# Antibody Fv variants against an HMA domain-containing protein

The target is an HMA domain-containing protein from Pseudomonadota, possibly a single domain of it: MKFHVPDMSCGHCTAAITKEIAVLDPAAKVSTDLDARTVEVTTSQTDGAVIEAIKSAGYEAAPI

The starting antibody Fv is: VH: QVQLVQSGAEVKKPGSSVKVSCKASGYTFTDHMYSWVRQAPGQGLEYLGIIDPDIGYTNYNEKFKGRVTITADKSTSTAYMELSSLRSEDTAVYYCARAPYTPGPRYEGFDVWGQGTMVTVSS VL: DVVMTQSPLSLPVTLGQPASISCRSSQSIVNTRGHTFLYWFQQRPGQSPRRLIYEVSNRASGVPDRFSGSGSGTDFTLKISRVEAEDVGVYYCMQGYQDPHTFGQGTKLEIK

Backbone model:
């Protein structure tokens, strides 16, 4: 699953988002692209749960 | 009390590797992120990358891709930076710096710095 | 990479007089919520860098109020209202908006 995160601008943002996704699912695989401002997540959790985890890190996310 | 203490100076030959340690004390190590920044003699500051030791997340400056590895040992509250395939232009003081974790788009930068580790690369 | 350009690179100042250091970014370092990722560090002779200002204008803990930061967009300024002997050193701006983090070239502040 893949999300656009418009305010994900640097390594501290990607670290915060990755940390909250790891809280949701410790087995999740997270890949970030700072140029595109996208997060790709491999998880057994729903899109909605991942969006809420990203929101818990303080960022808005939209499915793409 | 809150401090980062780095390993001692190193003299290396071109083509070798160096591993610098950064031991945290006076606070909970895993509540923060750690970055590495270097300064060549008489020059400015250059960012190498960052680690979140709680989850093992790393991000590197693309300029150093394939040569820099940043790790952490939670049991000893220590971050490490390893630079391989050393060249004379890698001669610099290497600093570790703490970055506070703050939820949201806020970012407070590097609030605590280690004392620096001089790495000299000469034939 | 975002290029950070400082001016002046050398700044001789008389004790008790003000000092002003300019920093310009090659592109915007502002996010969609208006947060600006501009930081100032001080490096005294023979010491590690020390954080002075974060996010343009927020003074770090323990930093004297004679230090202030301002600016917007791509143009930023560090001001010291009354220079003291302990202020001798090199001052760096840094952007933390886009990876890699990048620093200005440094401004060496000296007492005349």
């Amino acid at each position: 699953m893949k999300f656009h995160v418009p305010d994900m601008s640097c390594g501290h943002c990607t670290a915060a988002i990755t940390k909250e996704i790891a809280v949701l699912d410790p087995a999740a695989k997270v890949s970030t692209d700072l140029d595109a401002r996208t997060v790709e997540v491999t998880t057994s959790q729903t899109d909605g749960a991942v969006i809420e985890a990203i929101k818990s890190a303080g960022y808005e996310a939209a499915p793409i | 009390q809150v401090q980062l203490v780095q390993s001692g100076a190193e003299v290396k030959k071109p083509g070798s590797s160096v591993k610098v340690s950064c031991k945290a004390s006076g606070y909970t190590f895993t509540d923060h992120m750690y970055s590495w920044v270097r300064q060549a003699p008489g020059q400015g500051l250059e960012y190498l990358g960052i680690i979140d030791p709680d989850i093992g997340y790393t991000n590197y400056n693309e300029k150093f891709k394939g040569r820099v590895t940043i790790t952490a040992d939670k049991s000893t509250s220590t971050a490490y930076m390893e630079l391989s395939s050393l060249r004379s232009e890698d001669t610099a003081v290497y600093y570790c710096a703490r970055a506070p974790y703050t939820p949201g788009p806020r970012y407070e930068g590097f609030d605590v710095w280690g004392q620096g580790t001089m790495v000299t690369v000469s034939s | 990479d975002v290029v950070m350009t400082q001016s002046p690179l050398s700044l001789p100042v008389t004790l008790g007089q003000p000092a002003s250091i300019s920093c310009r970014s090659s592109q915007s370092i502002v996010n969609t919520r208006g947060h600006t990722f501009l930081y100032w560090f001080q490096q005294r002779p023979g010491q590690s860098p020390r954080r002075l200002i974060y996010e343009v204008s927020n003074r770090a803990s323990g930093v004297p109020d004679r230090f202030s930061g301002s600016g917007s967009g791509t143009d930023f300024t560090l001001k010291i209202s009354r220079v003291e002997a302990e202020d001798v050193g090199v001052y760096y701006c840094m952007q933390g908006y886009q990876d890699p983090h990048t620093f200005g070239q440094g401004t060496k502040l000296e007492i005349k």

The site includes a target helix carrying H12, A15, A16 and K19, the preceding loop from D7 to C10, and a neighbouring stretch around A57 to Y59. The heavy chain mainly covers the helix, and the light chain mainly covers the preceding loop. Binder residues are labelled heavy or light, and all others belong to the target. Numbering is sequential along each chain and follows no antibody scheme.

All structures and binding outcomes here are computed predictions, with nothing measured. Each variant is built on and compared with the current lead, which is initially the starting design.

## Heavy D52->N/Y107->D

Checked in silico, heavy D52->N/Y107->D looks like a downgrade. In the current lead, heavy D52 in CDR-H2 forms a salt bridge with K19, and heavy Y107 in CDR-H3 rests against H12. The variant cannot be placed reliably on the target, so its contacts are unknown. Losing the charge pair, the aromatic contact or both could be responsible, and neither edit is kept.

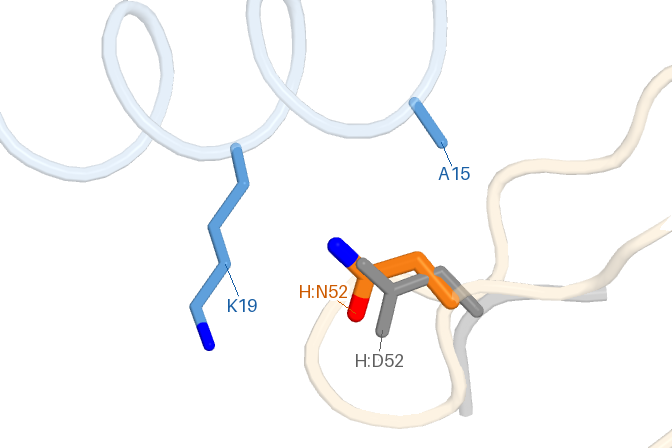
Heavy D52->N near target A15 and K19, with the old side chain gray, the new one orange and target residues blue. Throughout, dashed lines are the polar contacts of just the one model drawn; a bond that most other predictions lack is treated as absent in the text.

## Heavy G104->Y

Judged against the current lead, heavy G104->Y confers about the same predicted binding. The CDR-H3 glycine uses its backbone to hydrogen-bond with Y59 and the backbone of A57, whereas the tyrosine only grazes A57 and G58. Elsewhere, heavy I50 meets G11 and light Q98 gains a hydrogen bond to R37, which may offset the loss. The current lead stays.

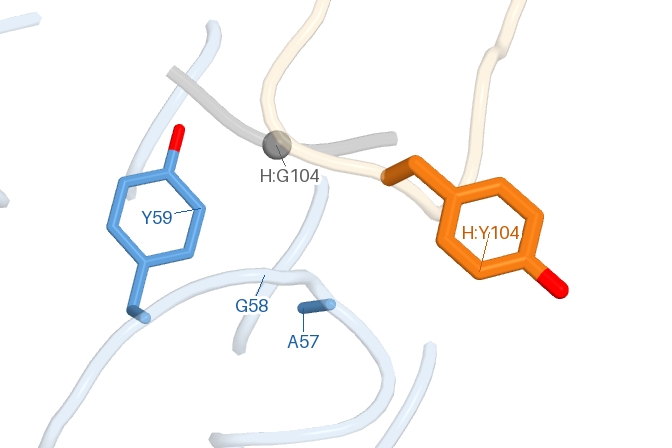
Heavy G104->Y beside target A57, G58 and Y59.

## Heavy Y57->A/Y101->F

For heavy Y57->A/Y101->F, the interface is predicted to bind much as before. Heavy Y57 in CDR-H2 hydrogen-bonds to T14 and lies against T14 and A15, while alanine makes no lasting contact. In CDR-H3, heavy F101 keeps the tyrosine's packing against A16 and K19 without the hydroxyl. Heavy I50 now meets G11 and light R33 pairs with E60, perhaps compensating for the missing ring. The edits are not carried forward.

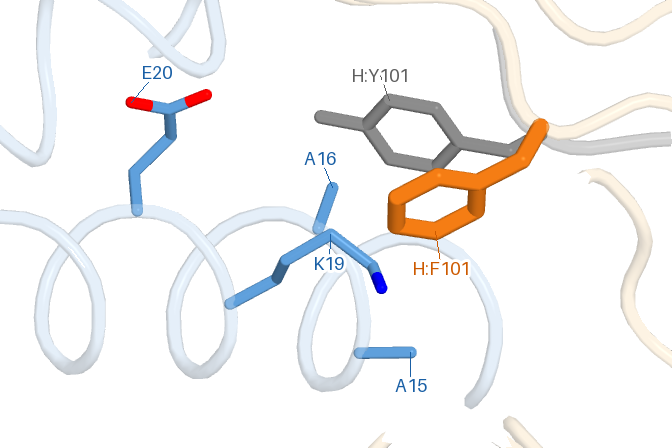
Heavy Y101->F with target A15, A16, K19 and E20.

## Heavy M33->L/Y57->R

In the heavy M33->L/Y57->R variant, modelled recognition of the target is about equal to the current lead's. Leucine preserves the nonpolar contact that heavy M33 in CDR-H1 makes with H12. Heavy R57 trades the tyrosine's contacts at T14 and A15 for packing against T18 and a hydrogen bond to target T32, and light Q98 bonds to R37. This part of the interface appears to accept different arrangements. The current lead is unchanged.

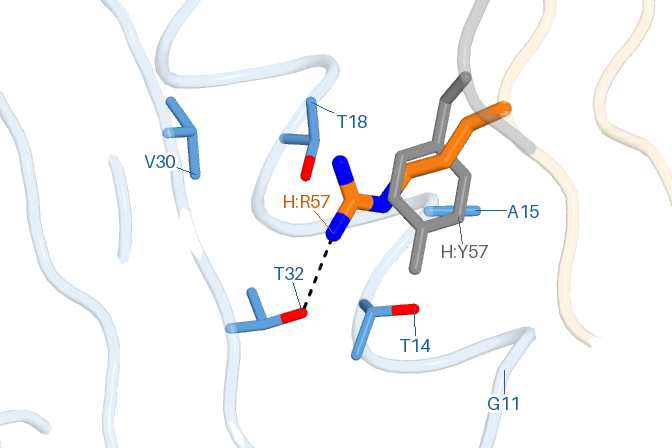
Heavy Y57->R among target T14, A15, T18 and T32.

## Heavy I55->Y

Heavy I55->Y looks like a wash in silico. The CDR-H2 isoleucine sits against T18 and K19, and the larger tyrosine reaches farther along the helix, to K19 and A22. The backbone of heavy T30 gains a hydrogen bond to K19, and light R33 forms a salt bridge with E60. These additions bring no clear predicted benefit, so isoleucine stays.

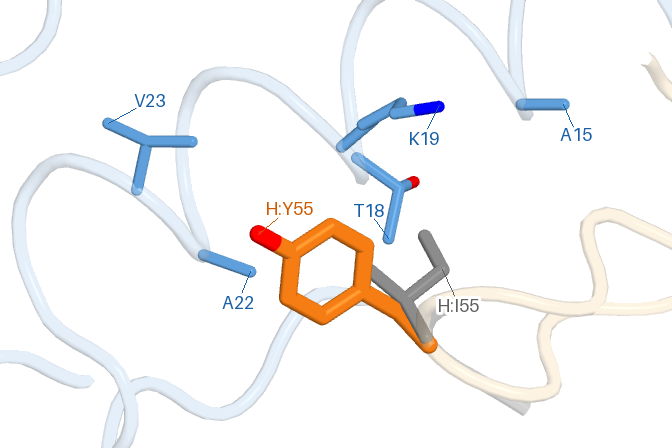
Heavy I55->Y alongside target T18, K19 and A22.

## Heavy D52->E

Compared with the current lead, heavy D52->E confers greatly improved predicted binding. Glutamate retains the salt bridge with K19 and also packs against that lysine. Nearby, heavy M33 gains contact with A16 and heavy I50 with H12. Since the charge is unchanged, the extra methylene probably lets the pair form at a spacing that better seats the heavy chain on the helix. This variant becomes the current lead.

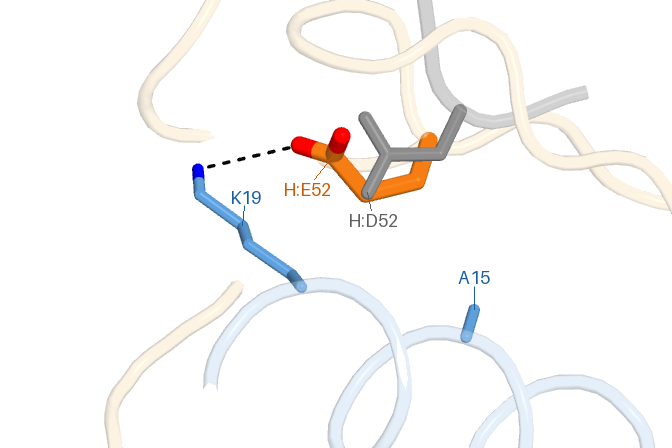
Heavy D52->E next to target A15 and K19.

## Heavy A99->I/G104->Y

With heavy A99->I/G104->Y, the interface is predicted to bind better. In CDR-H3, heavy A99 has no persistent target contact, and isoleucine just brushes H12. Heavy G104 only skims A57 and G58 in the current lead, but tyrosine lies against D7, G58 and Y59 and makes a backbone-to-backbone hydrogen bond with A57. Light R33 adds a salt bridge to D7 and a hydrogen bond to the G58 backbone.

The same tyrosine made little difference in the starting design, so its fit may depend on heavy E52 or heavy I99. The gain cannot be assigned to either new edit alone, and both enter the current lead.

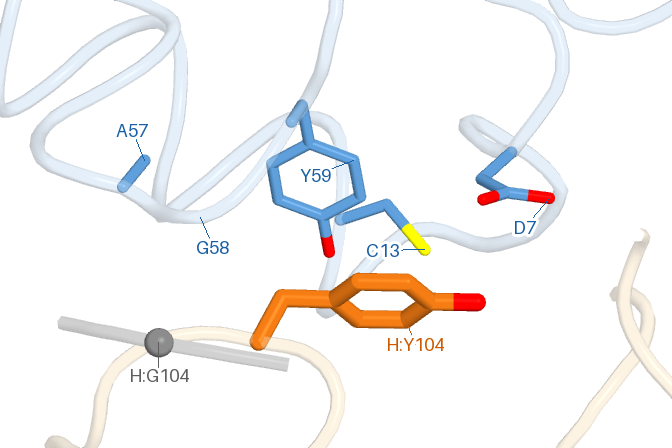
Heavy G104->Y near target D7, A57, G58 and Y59, with the old binder laid onto the new pose.

## Heavy M33->I

In the heavy M33->I variant, predicted recognition is poorer than in the current lead. Methionine nestles against A15 and A16, whereas isoleucine makes only faint contact with H12 and A15. Heavy I50 also loses its contact with H12. A shorter side chain that branches beside the backbone probably follows this helix face less well than flexible methionine does. The edit is dropped.

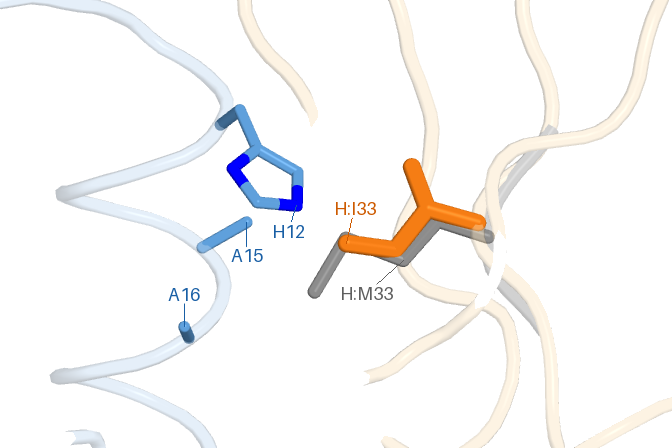
Heavy M33->I facing target H12, A15 and A16.

## Heavy Y107->H/light G96->R

Computationally, heavy Y107->H/light G96->R looks like a major downgrade. The smaller heavy H107 retains little of the tyrosine's contact with H12. Light G96 in CDR-L3 only grazes C10, and arginine there extends to hydrogen-bond with H12. Heavy I99 gains packing against H12, but light D99 loses L34 and light H101 loses C10. Crowding by arginine may disturb CDR-L3, although the loss of the tyrosine could matter too. Neither edit is kept.

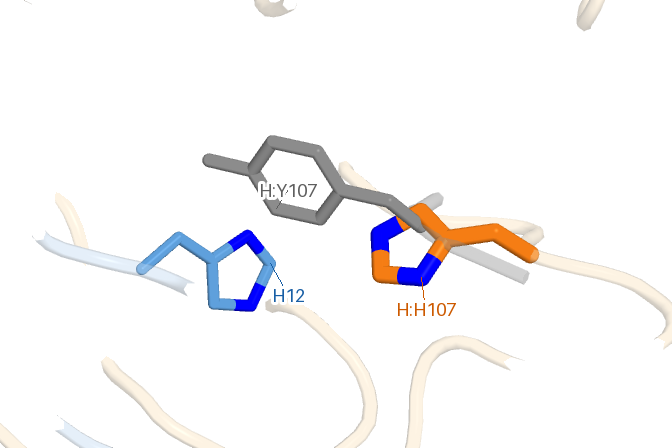
Heavy Y107->H beside target H12.

## Heavy E52->N/Y107->D

Against the current lead, heavy E52->N/Y107->D confers sharply diminished predicted binding. The edits remove the acid that pairs with K19 and the ring that lies against H12. As when these residues are put into the starting design, no dependable bound arrangement emerges. This suggests that at least one of the two interactions is important, without showing which. The current lead stands.

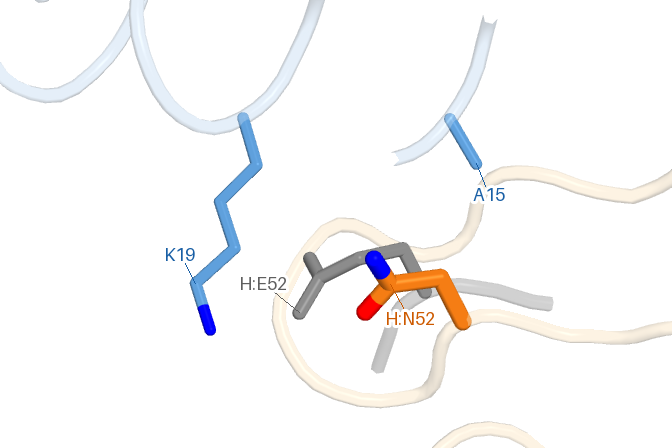
Heavy E52->N near target A15 and K19.

## Heavy Y104->G/light A60->D

For heavy Y104->G/light A60->D, the interface is expected to bind worse. Heavy G104 keeps the backbone hydrogen bond with A57 but gives up the ring's contacts with D7, G58 and Y59. Light position 60 in CDR-L2 has no stable target contact with either residue, and light R33 gains a salt bridge to E60. The lost aromatic packing is the likelier cause, though an indirect effect of the added charge is possible. Both edits are set aside.

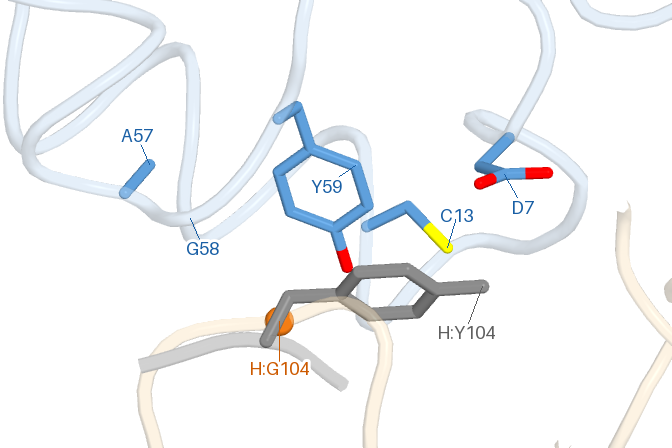
Heavy Y104->G with target D7, A57, G58 and Y59.

## Light D99->L

In the light D99->L variant, computed recognition is far poorer than in the current lead. This CDR-L3 aspartate contacts C10 and L34 and hydrogen-bonds to the backbone of G11. Leucine keeps the packing and forms a backbone-to-backbone bond with S9, but the G11 bond disappears. G11 lies at the start of the helix, where exposed backbone amides commonly favor an acidic partner, a role leucine cannot fill. That plausibly explains the large drop, and aspartate stays.

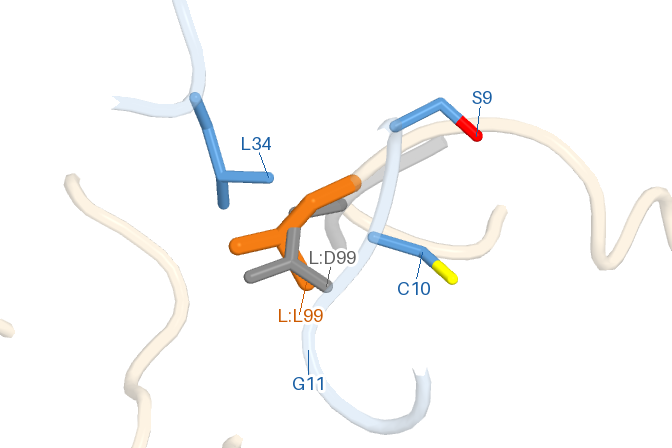
Light D99->L among target S9, C10, G11 and L34.

## Light Q98->F

Checked in silico, light Q98->F looks like an upgrade. The CDR-L3 glutamine makes only glancing contact with S9 and C10. Phenylalanine touches them just as lightly and also brushes R37. Aromatic rings can associate favorably with arginine, but these contacts are too faint to explain the gain. The edit joins the current lead.

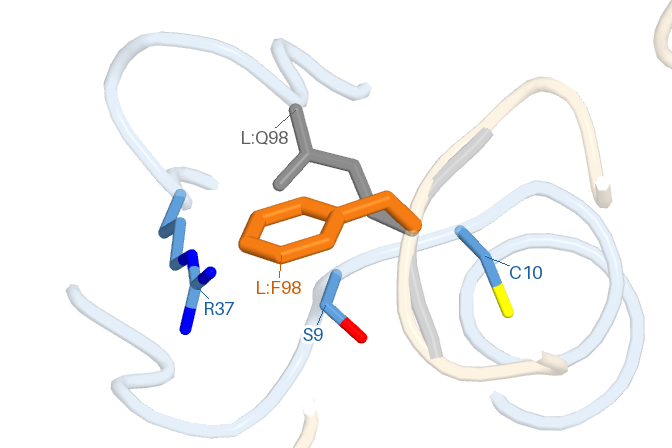
Light Q98->F near target S9, C10 and R37.

## Heavy M33->F/light H101->Y

Relative to the current lead, heavy M33->F/light H101->Y confers weaker predicted binding. Heavy F33 contacts H12, A15 and A16 just as methionine does, and light Y101 in CDR-L3 keeps the histidine's contact with C10. Heavy D54, however, no longer packs against K19. The bulkier residues may shift the fit, but the contacts do not show which edit is responsible. Neither is retained.

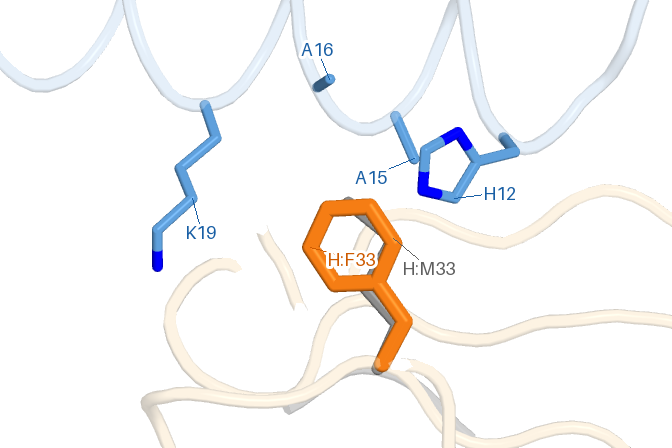
Heavy M33->F facing target H12, A15, A16 and K19.

## Light G96->H/F98->S

With light G96->H/F98->S, the modelled interface binds far worse. Light H96 presses against H12, where glycine only skims C10. Light S98 stays loosely near S9 and C10 and loses the faint R37 contact.

The changes spread to the heavy chain. Heavy I99 and the backbone of heavy P100 engage H12, and heavy Y101 packs against E20. Meanwhile heavy I50 loses G11, and heavy Y104 loses both its D7 contact and its backbone bond to A57. As with arginine, bulk at light 96 may rearrange the interface around H12, though the serine may also contribute. The current lead is kept.

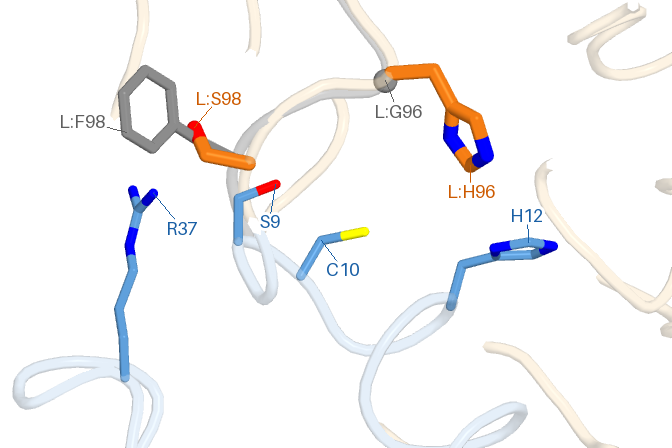
Light G96->H/F98->S with target S9, C10, H12 and R37.

## Heavy E52->W/light N31->K

In the heavy E52->W/light N31->K variant, predicted recognition is much poorer than in the current lead. Tryptophan lies against A15 and K19 but cannot form the salt bridge, and packing is lost between heavy D54 and K19 and between heavy I55 and A22. In CDR-L1, light K31 keeps the asparagine's D7 contact, reaches Y59 and hydrogen-bonds to the G58 backbone, while light R33 loses its salt bridge with D7. The new contacts apparently fail to repay the lost charge pairs, and both edits are dropped.

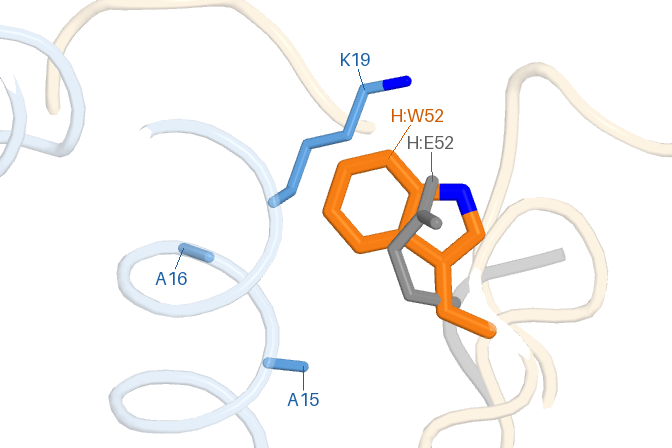
Heavy E52->W beside target A15, A16 and K19.

## Final design: heavy D52->E/A99->I/G104->Y/light Q98->F

The best design overall is: VH: QVQLVQSGAEVKKPGSSVKVSCKASGYTFTDHMYSWVRQAPGQGLEYLGIIEPDIGYTNYNEKFKGRVTITADKSTSTAYMELSSLRSEDTAVYYCARIPYTPYPRYEGFDVWGQGTMVTVSS VL: DVVMTQSPLSLPVTLGQPASISCRSSQSIVNTRGHTFLYWFQQRPGQSPRRLIYEVSNRASGVPDRFSGSGSGTDFTLKISRVEAEDVGVYYCMQGYFDPHTFGQGTKLEIK

It is predicted to bind far better than the starting design, and its interface is modelled with confidence.

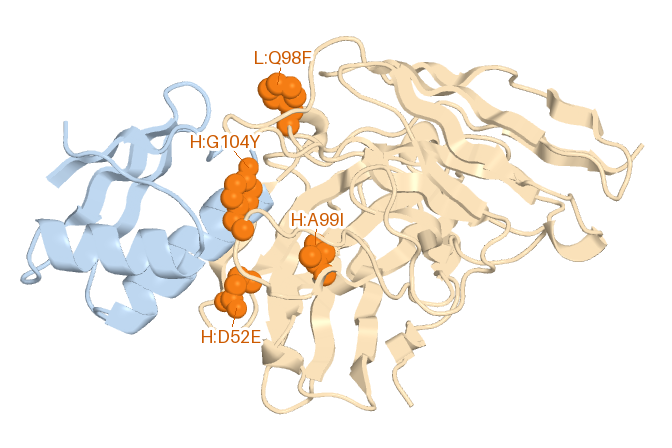
The whole final complex, with the target pale blue, the binder pale orange and side chains that differ from the start as orange spheres.

## What this target wants from a binder

Along the helix, the predictions favor an acid with enough reach to pair with K19. Glutamate at heavy 52 gives the clearest gain from a single edit, and heavy D54 pairs with the same lysine. Flexible, nonpolar methionine suits heavy 33, against H12, A15 and A16, and leucine appears tolerated in an early paired variant. Heavy 55 and 57 look more permissive, at least in the starting design.

In CDR-H3, the favored designs keep heavy Y107 against H12 and combine heavy I99 with heavy Y104, whose ring covers D7, G58 and Y59. On the light chain, the predictions favor aspartate at light 99 for the G11 backbone and phenylalanine at light 98, the latter for unclear reasons. Light N31, light T32 and light R33 surround D7, while light Y97 links S9 and R37.

The predictions argue against isoleucine at heavy 33 and strongly against leucine at light 99. They also disfavor variants that remove the acid at heavy 52, replace heavy Y107, put a large side chain at light G96, or enlarge heavy 33 and light 101 together, although that evidence comes only from paired edits.